# Side-chain replacements in a minibinder against a VRR-NUC domain-containing protein

The target was a VRR-NUC domain-containing protein, with this sequence: MLDDEPMIELEGDRKKGKVEKRKLLERDIENAVCKYARDRYGMKAEKFTSPGRRAVPDRLFTVPCRRQGGFLFFIEFKAPGKKPTEKQERDHEERRQMGCKVFVVDDIDRGKKIVDAMYAFASEL

The starting design was an 84-residue minibinder: SLKEKIEEFKKEFKEVSSDKAERDFVDNSLQKLLEKAESEGDDSILEKLMGIVFAILEMVKNEKDEDEKEFLKKVLLELIFPPF

This is the structural model for those sequences.
């Protein structure tokens, strides 16, 4: 069951447009997407850090699936309109070359679409 | 057949992308995945992947907002990025 209070508030905010000066911070987007992944699909959405490497993606998502070895993907969150730094882009590309899925998200709805797609991807494979 | 699905995907992708680099990436990536499936004698994973990427391609075709179309195309390109 979806959490009615957060979903109602989020939908009301979008429909009403009343929060005209509300500035979405990176953390707001990150929190909403991680909550969606946990509540809807039972994913883990844990902060990802690597001592000595500051340019790593923000979050590691673990998908509950029947695959032996599991399925993981990364999301780098940004405030609306912001892009990864050059160092972040290089780190992302290195991970992609190793077979990882890495996404950049600066919008809640786009983040939810990625989570939906990754769940479908992991469940089919 | 899987080859037929891949050729149809390539054809339909050209409808949403005029960028030669994107088209070449799609063509090359799917060819590599097909060759891997053929060499291993198992096309089940690629068959499932094609179902997913066709679904996303339909979303791209139906999306009216150009920024959102580009976002969905990037998701699609990420999914076909070869694992090796």
């Amino acid at each position: 069951m979806l959490d009615d209070e957060p979903m109602i508030e989020l939908e009301g905010d979008r429909k009403k447009g009343k929060v005209e000066k509300r500035k979405l911070l990176e953390r707001d987007i990150e929190n909403a997407v991680c909550k969606y992944a946990r509540d809807r699909y039972g994913m883990k959405a844990e902060k990802f850090t690597s001592p000595g490497r500051r340019a790593v993606p923000d979050r590691l998502f673990t998908v509950p699936c029947r695959r032996q070895g599991g399925f993981l993907f990364f999301i780098e969150f940004k405030a609306p309109g912001k892009k990864p730094t050059e160092k972040q882009e290089r780190d992302h590309e290195e991970r992609r070359q190793m077979g990882c899925k890495v996404f950049v998200v600066d919008d809640i709805d786009r983040g939810k679409k990625i989570v939906d797609a990754m769940y479908a991807f992991a469940s089919e494979l | 057949s899987l080859k037929e699905k891949i050729e149809e995907f390539k054809k339909e992708f050209k409808e949403v992308s005029s960028d030669k680099a994107e088209r070449d990436f799609v063509d090359n990536s799917l060819q590599k995945l097909l060759e891997k499936a053929e060499s291993e004698g198992d096309d089940s994973i690629l068959e499932k992947l094609m179902g997913i990427v066709f679904a996303i391609l339909e979303m791209v075709k139906n999306e009216k907002d150009e920024d959102e179309k580009e976002f969905l195309k990037k998701v699609l390109l990420e999914l076909i990025f070869p694992p090796f």

Let us begin with the site on the target. Its helices presented hydrophobic residues, including Ile114, Met118, Ala120 and Phe121, along with charged Arg96, Arg110, Lys113 and Glu124. A strand contributed Lys101 through Phe103, and loops supplied Arg67, Gly99 and Leu125.

Every structure and outcome here was predicted in silico, with binding judged by a model's interface score rather than measured. Each step made one replacement in the current lead, the best design up to that point. Initially that was the starting design, which the model could not place reliably on the target.

## F84Y

The first step, F84Y in the binder's terminal loop, was computed to be neutral. It added a hydroxyl to the last residue's ring, but neither version docked convincingly, so there were no contacts to compare. The starting design stayed.

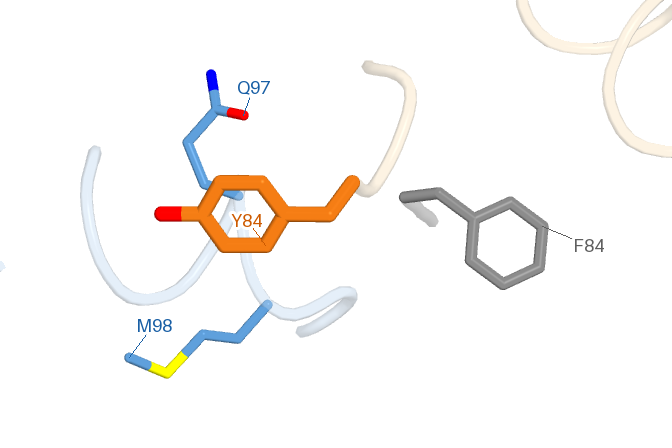
F84Y is shown with the old side chain in gray, the new one in orange, and target Gln97 and Met98 in blue. These views use one predicted model apiece and draw its polar contacts as dashes; the text goes by what most predictions agree on, which may be fewer bonds.

## E68F

In binder helix 4, E68F had a negative predicted effect and was dropped. An acid gave way to an aromatic ring, but with both placements uncertain, no particular contact explained the loss.

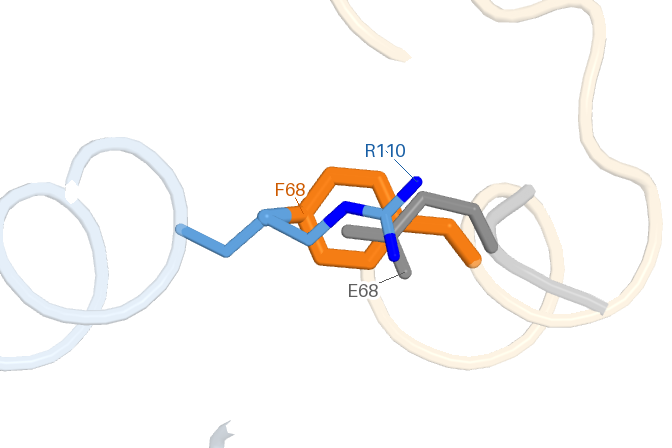
E68F appears with target Arg110, the old binder laid onto the new pose.

## E68N

E68N, at the same position, was inferior by the score too. Asparagine kept polarity without the charge. Two such different replacements both losing hinted that the acid mattered, although there was still no dependable geometry to confirm it.

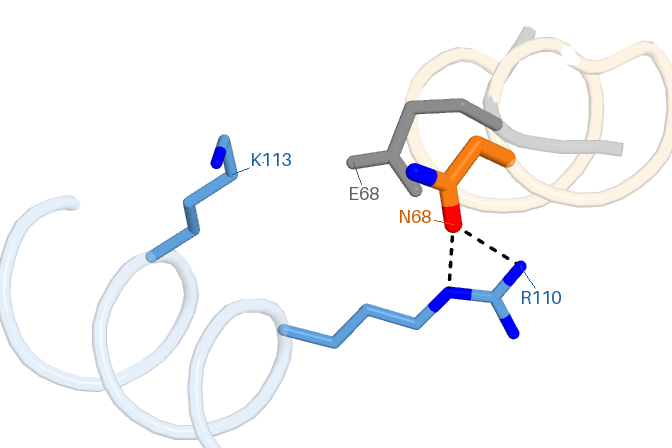
E68N is drawn with target Arg110 and Lys113.

## V53F

With V53F in binder helix 3, the modelled interface improved greatly. The binder now took a defined position, with Phe53 just grazing target Phe121. The larger hydrophobic side chain may have helped organize the binding face, though so light a contact hardly explained the size of the gain. This variant became the current lead.

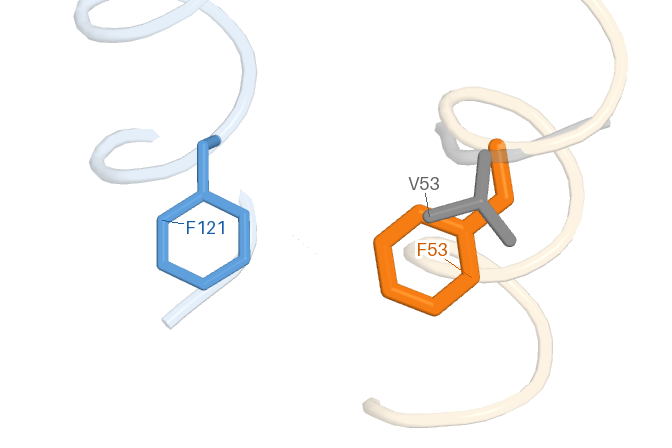
V53F is shown beside target Phe121.

## I45L

I45L, earlier in helix 3, brought a predicted loss. Binder Ile45 had brushed target Glu124 and Leu125, whereas leucine, branched one carbon farther out, rested more fully against Leu125 alone. Those contacts offered no clear explanation, and isoleucine stayed.

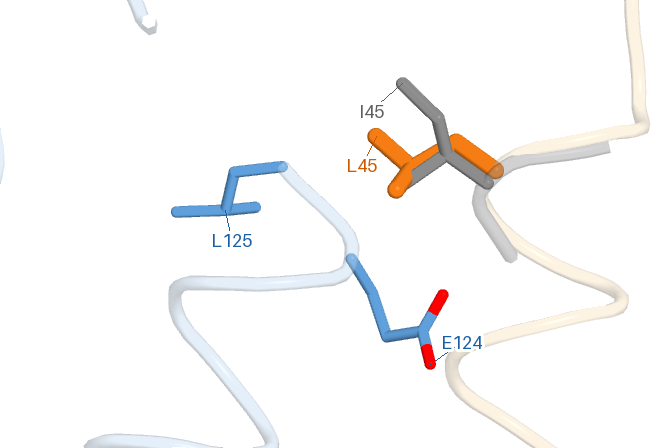
I45L appears with target Glu124 and Leu125.

## L79S

L79S in helix 4 was computed to be strongly unfavorable. Binder Leu79 had nestled against target Met118 and Phe121 while its backbone hydrogen-bonded to Lys101. With serine, the model no longer settled on a binding mode. A small polar group probably could not cover that hydrophobic patch.

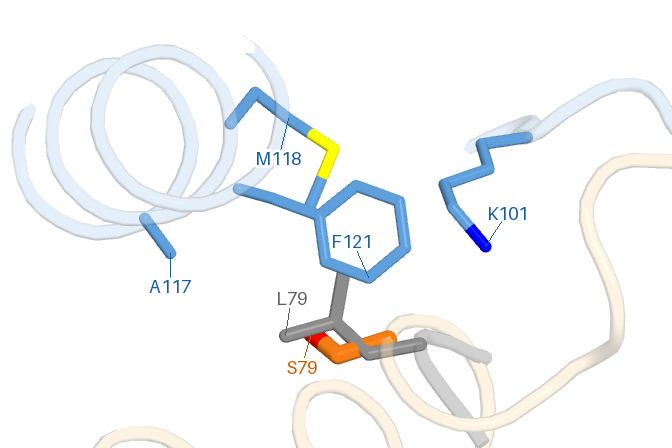
L79S is shown with target Lys101, Ala117, Met118 and Phe121.

## F71D

The predicted effect of F71D, also in helix 4, was negative. The binder's ring had lain against target Arg110 and Ile114, whereas aspartate formed a salt bridge with target Lys83 in a shifted pose. Binder Lys48 and Ile52 lost contact with target Glu124, and binder Glu40 came close to that like charge. The new ion pair apparently did not compensate, and Phe71 was kept.

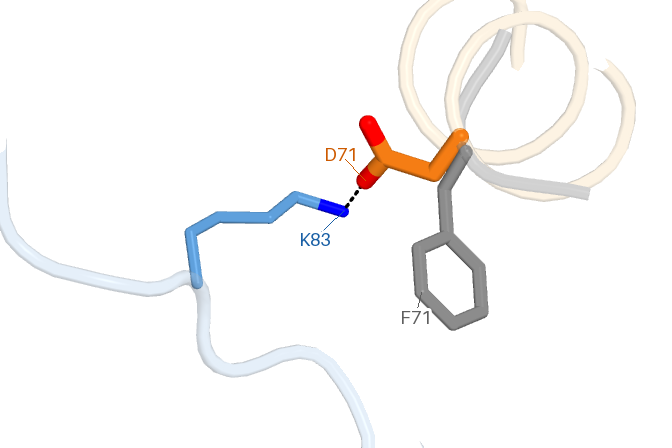
F71D appears with target Lys83, the old binder superimposed on the new pose.

## E68W

E68W in helix 4 produced a large predicted loss. In the current lead, binder Glu68 made salt bridges to target Arg110 and Lys113. Tryptophan touched both, and Asp109 as well, but could not pair with their charges. Hydrogen bonds from the binder's backbone to target Arg110 and Lys101 also disappeared. A need for negative charge here would fit all three replacements of Glu68.

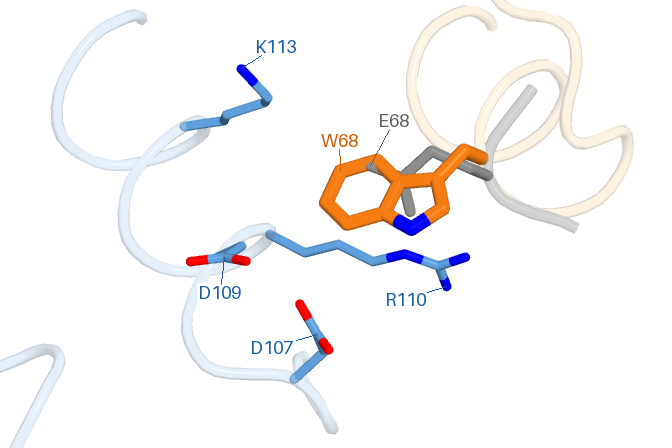
E68W is drawn with target Asp107, Asp109, Arg110 and Lys113.

## F71E

F71E was far inferior by the score. Where the binder's phenylalanine had covered target Arg110 and Ile114, glutamate left the complex without a trustworthy arrangement. Its longer reach than aspartate was no remedy, suggesting that this helix 4 position needed nonpolar surface.

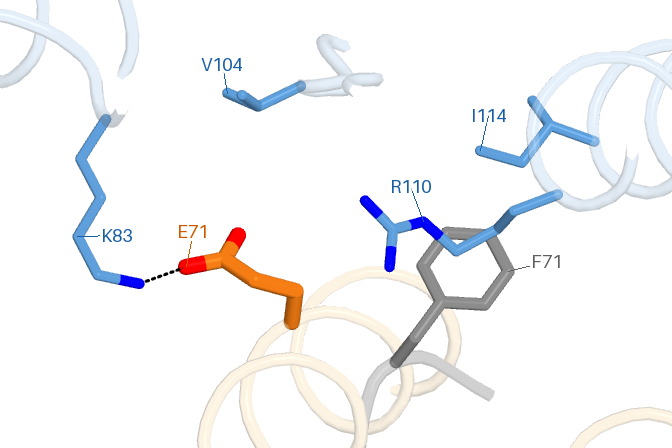
F71E is shown with target Lys83, Val104, Arg110 and Ile114.

## K48R

K48R in helix 3 gave a predicted gain. Binder Lys48 had simply leaned on target Glu124, while arginine added a salt bridge to that residue and a hydrogen bond to its backbone. Binder Leu49 also picked up target Leu125. The guanidinium group, with its several hydrogen-bond donors, seemed to outweigh the cost of lying against positively charged target Arg67. The current lead became V53F/K48R.

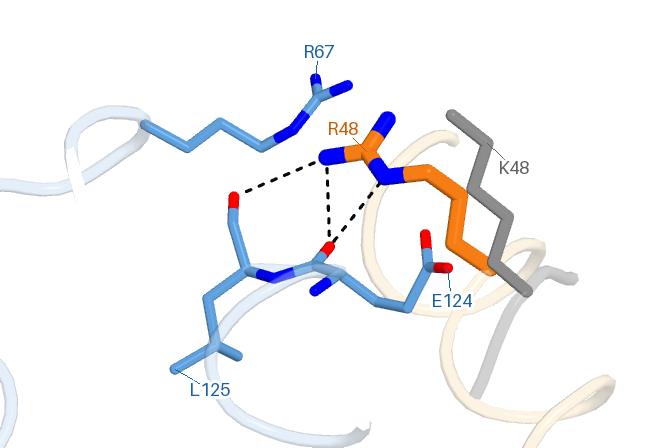
K48R appears with target Arg67, Glu124 and Leu125.

## V75Y

The modelled interface deteriorated sharply with V75Y in helix 4. Binder Val75 had made only glancing contact with target Phe103, Ile114 and Ala117, and the tyrosine variant could not be positioned with confidence. Light contact need not mean spare room, and the phenol ring was probably too large.

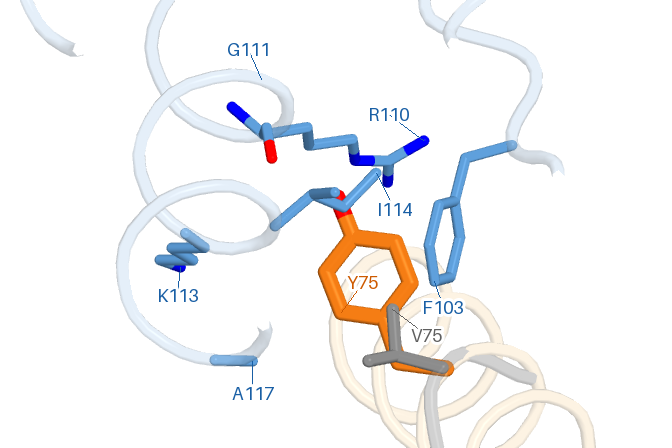
V75Y is laid onto the earlier design's pose, with target residues including Phe103, Ile114 and Ala117.

## R48Y

Back in helix 3, R48Y was computed to be highly unfavorable. Binder Arg48 had engaged both the side chain and the backbone of target Glu124, and with tyrosine the docking became uncertain. Since lysine and arginine had each supported a defined complex, a flexible, positive side chain seemed to suit this spot. Arg48 stayed.

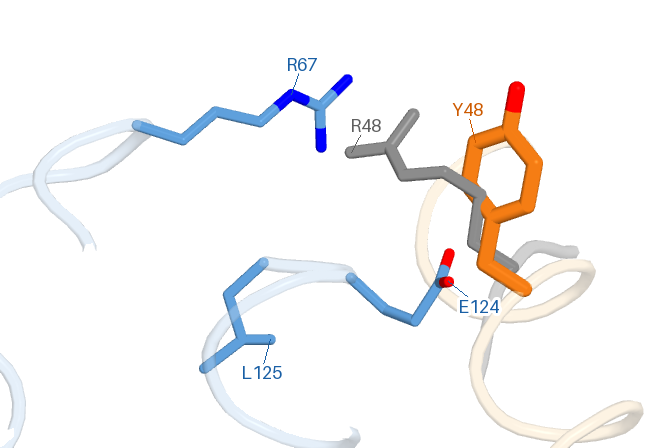
R48Y is drawn with target Arg67, Glu124 and Leu125.

## E78R

E78R, a charge reversal in helix 4, had a negative predicted effect. Binder Glu78 had formed a salt bridge with target Arg96 and a hydrogen bond to the backbone of Val102. Arginine lost both, though it still touched Arg96 and Phe103 and kept its own backbone bond to Lys101. Turning attraction to Arg96 into repulsion was the likely cost, and the replacement was discarded.

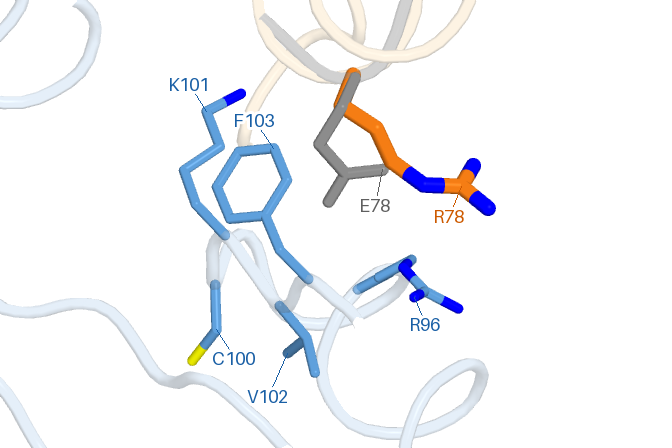
E78R is shown with target Arg96 and Cys100 through Phe103.

## D67N

D67N in helix 4 left the score essentially unchanged. Both binder residues hydrogen-bonded to target Arg110 through their backbone, which plausibly made the side-chain charge dispensable. The current lead kept Asp67.

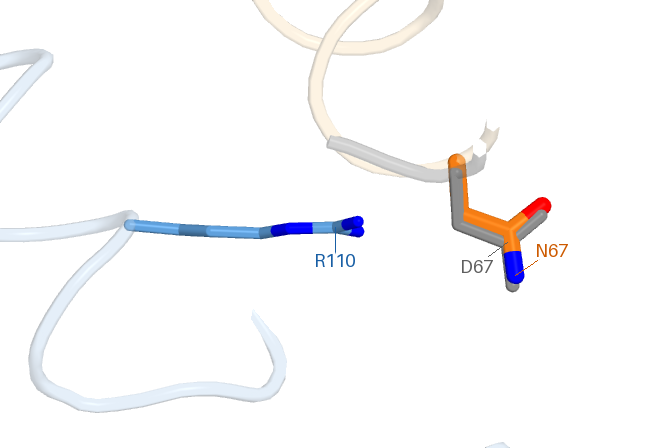
D67N appears beside target Arg110.

## F71D on the V53F/K48R design

F71D, now made with Arg48 present, brought a large predicted loss. Binder Phe71 had contacted target Arg110, Lys113 and Ile114. Aspartate retained only Arg110, forming a salt bridge, and approached negatively charged target Asp106. The binder moved, and its Glu68 lost the bridge to target Lys113. Again, an ion pair seemed a poor substitute for hydrophobic coverage.

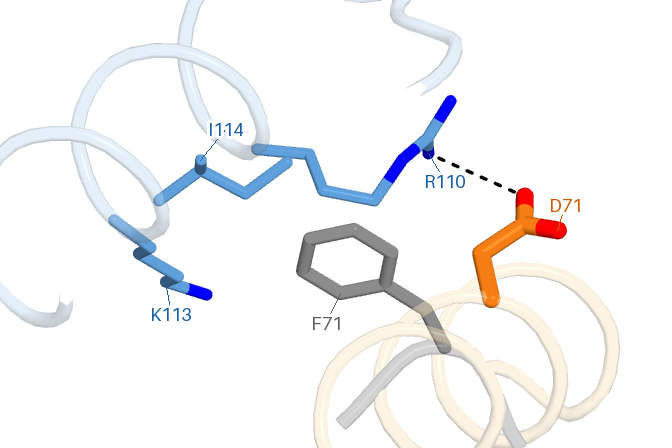
F71D is drawn with target Arg110, Lys113 and Ile114.

## I52V

I52V in helix 3 was superior by the score and was carried forward. Valine, one carbon smaller, preserved isoleucine's contacts with target Ala120 and Glu124. Binder Leu49 newly reached Glu124, while binder Glu78 lost its bond to target Val102 and binder Phe81 parted from target Arg96. The helix may have seated more comfortably, but these mixed changes did not establish a cause.

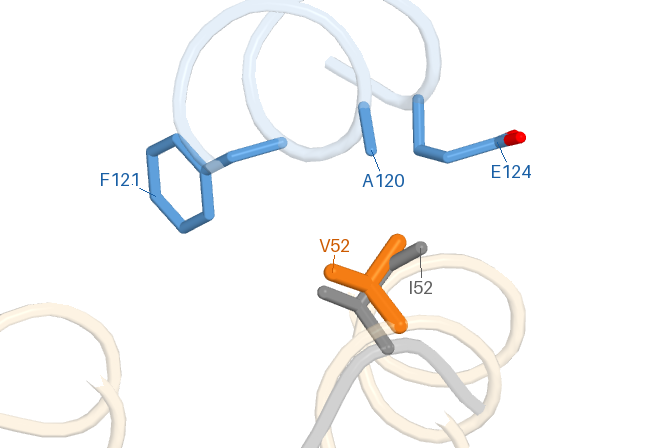
I52V is shown with target Ala120, Phe121 and Glu124.

## L49E

With L49E in helix 3, the modelled interface deteriorated severely. Binder Leu49 had sat against target Phe121, Glu124 and Leu125. Glutamate kept only the two hydrophobic neighbors, and binder Arg48 lost its salt bridge to Glu124. Placing an acid among nonpolar groups and near another acid probably cost more than new contacts toward the binder's C-terminus returned. Leucine stayed.

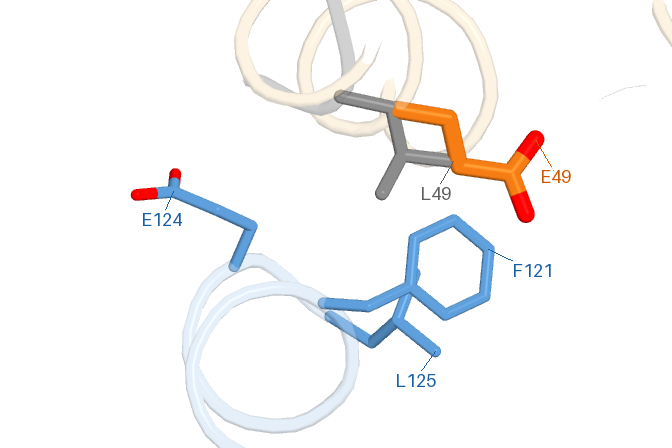
L49E appears with target Phe121, Glu124 and Leu125.

## L79W

L79W in helix 4 was far inferior by the score. Binder Leu79 had fitted against target Met118 and Phe121, whereas tryptophan yielded no reliable placement. Taken with the serine result, this suggested a patch that needed a hydrophobic partner of moderate size.

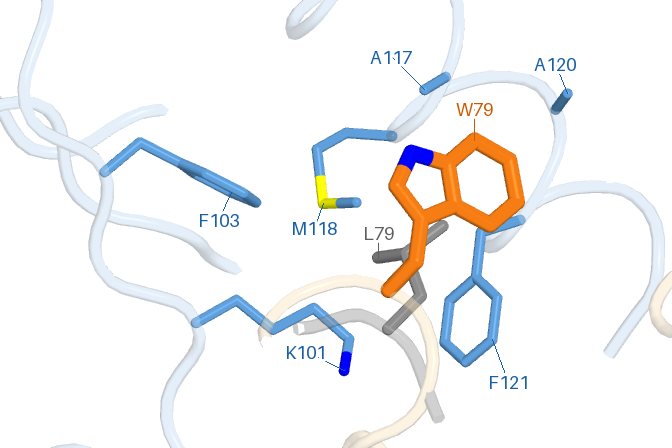
L79W is drawn with target residues including Phe103, Ala117, Met118 and Phe121.

## The resulting design and what the target favored

The best design overall was K48R/I52V/V53F, far superior to the start by the score and with a confidently predicted interface.

Its sequence was: SLKEKIEEFKKEFKEVSSDKAERDFVDNSLQKLLEKAESEGDDSILERLMGVFFAILEMVKNEKDEDEKEFLKKVLLELIFPPF

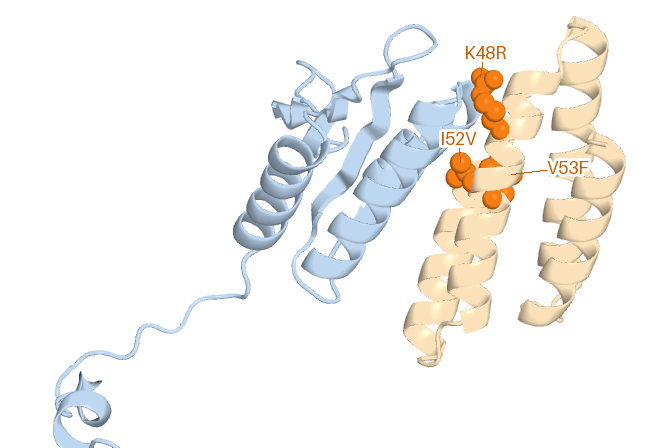
The whole final complex is shown with the target in pale blue, the binder in pale orange, and side chains that differ from the start as orange spheres.

So what did this target want from a binder? Along binder helix 3, the predictions favored a hydrophobic face against target Ala120, Phe121 and Leu125, made of Ile45, Leu49, a compact Val52 and, above all, an aromatic Phe53. Beside it, they favored Arg48 to engage both the charge and the backbone of target Glu124.

Along binder helix 4, they favored Phe71 over target Ile114, a small side chain at binder position 75, and the medium-sized Leu79 against target Met118 and Phe121. Acids flanked these residues, with binder Glu68 pairing with target Arg110 and Lys113, and binder Glu78 with target Arg96. The backbone of binder Asp67, Glu78 and Phe81 added hydrogen bonds to target Arg110 or Lys101.

The predictions disfavored acids at binder positions 49 and 71, bulky rings at 48, 75 and 79, a small polar residue at 79, and giving up the negative charge at 68 or reversing it at 78. Charge pairing was favored around the hydrophobic contacts, provided those contacts were kept.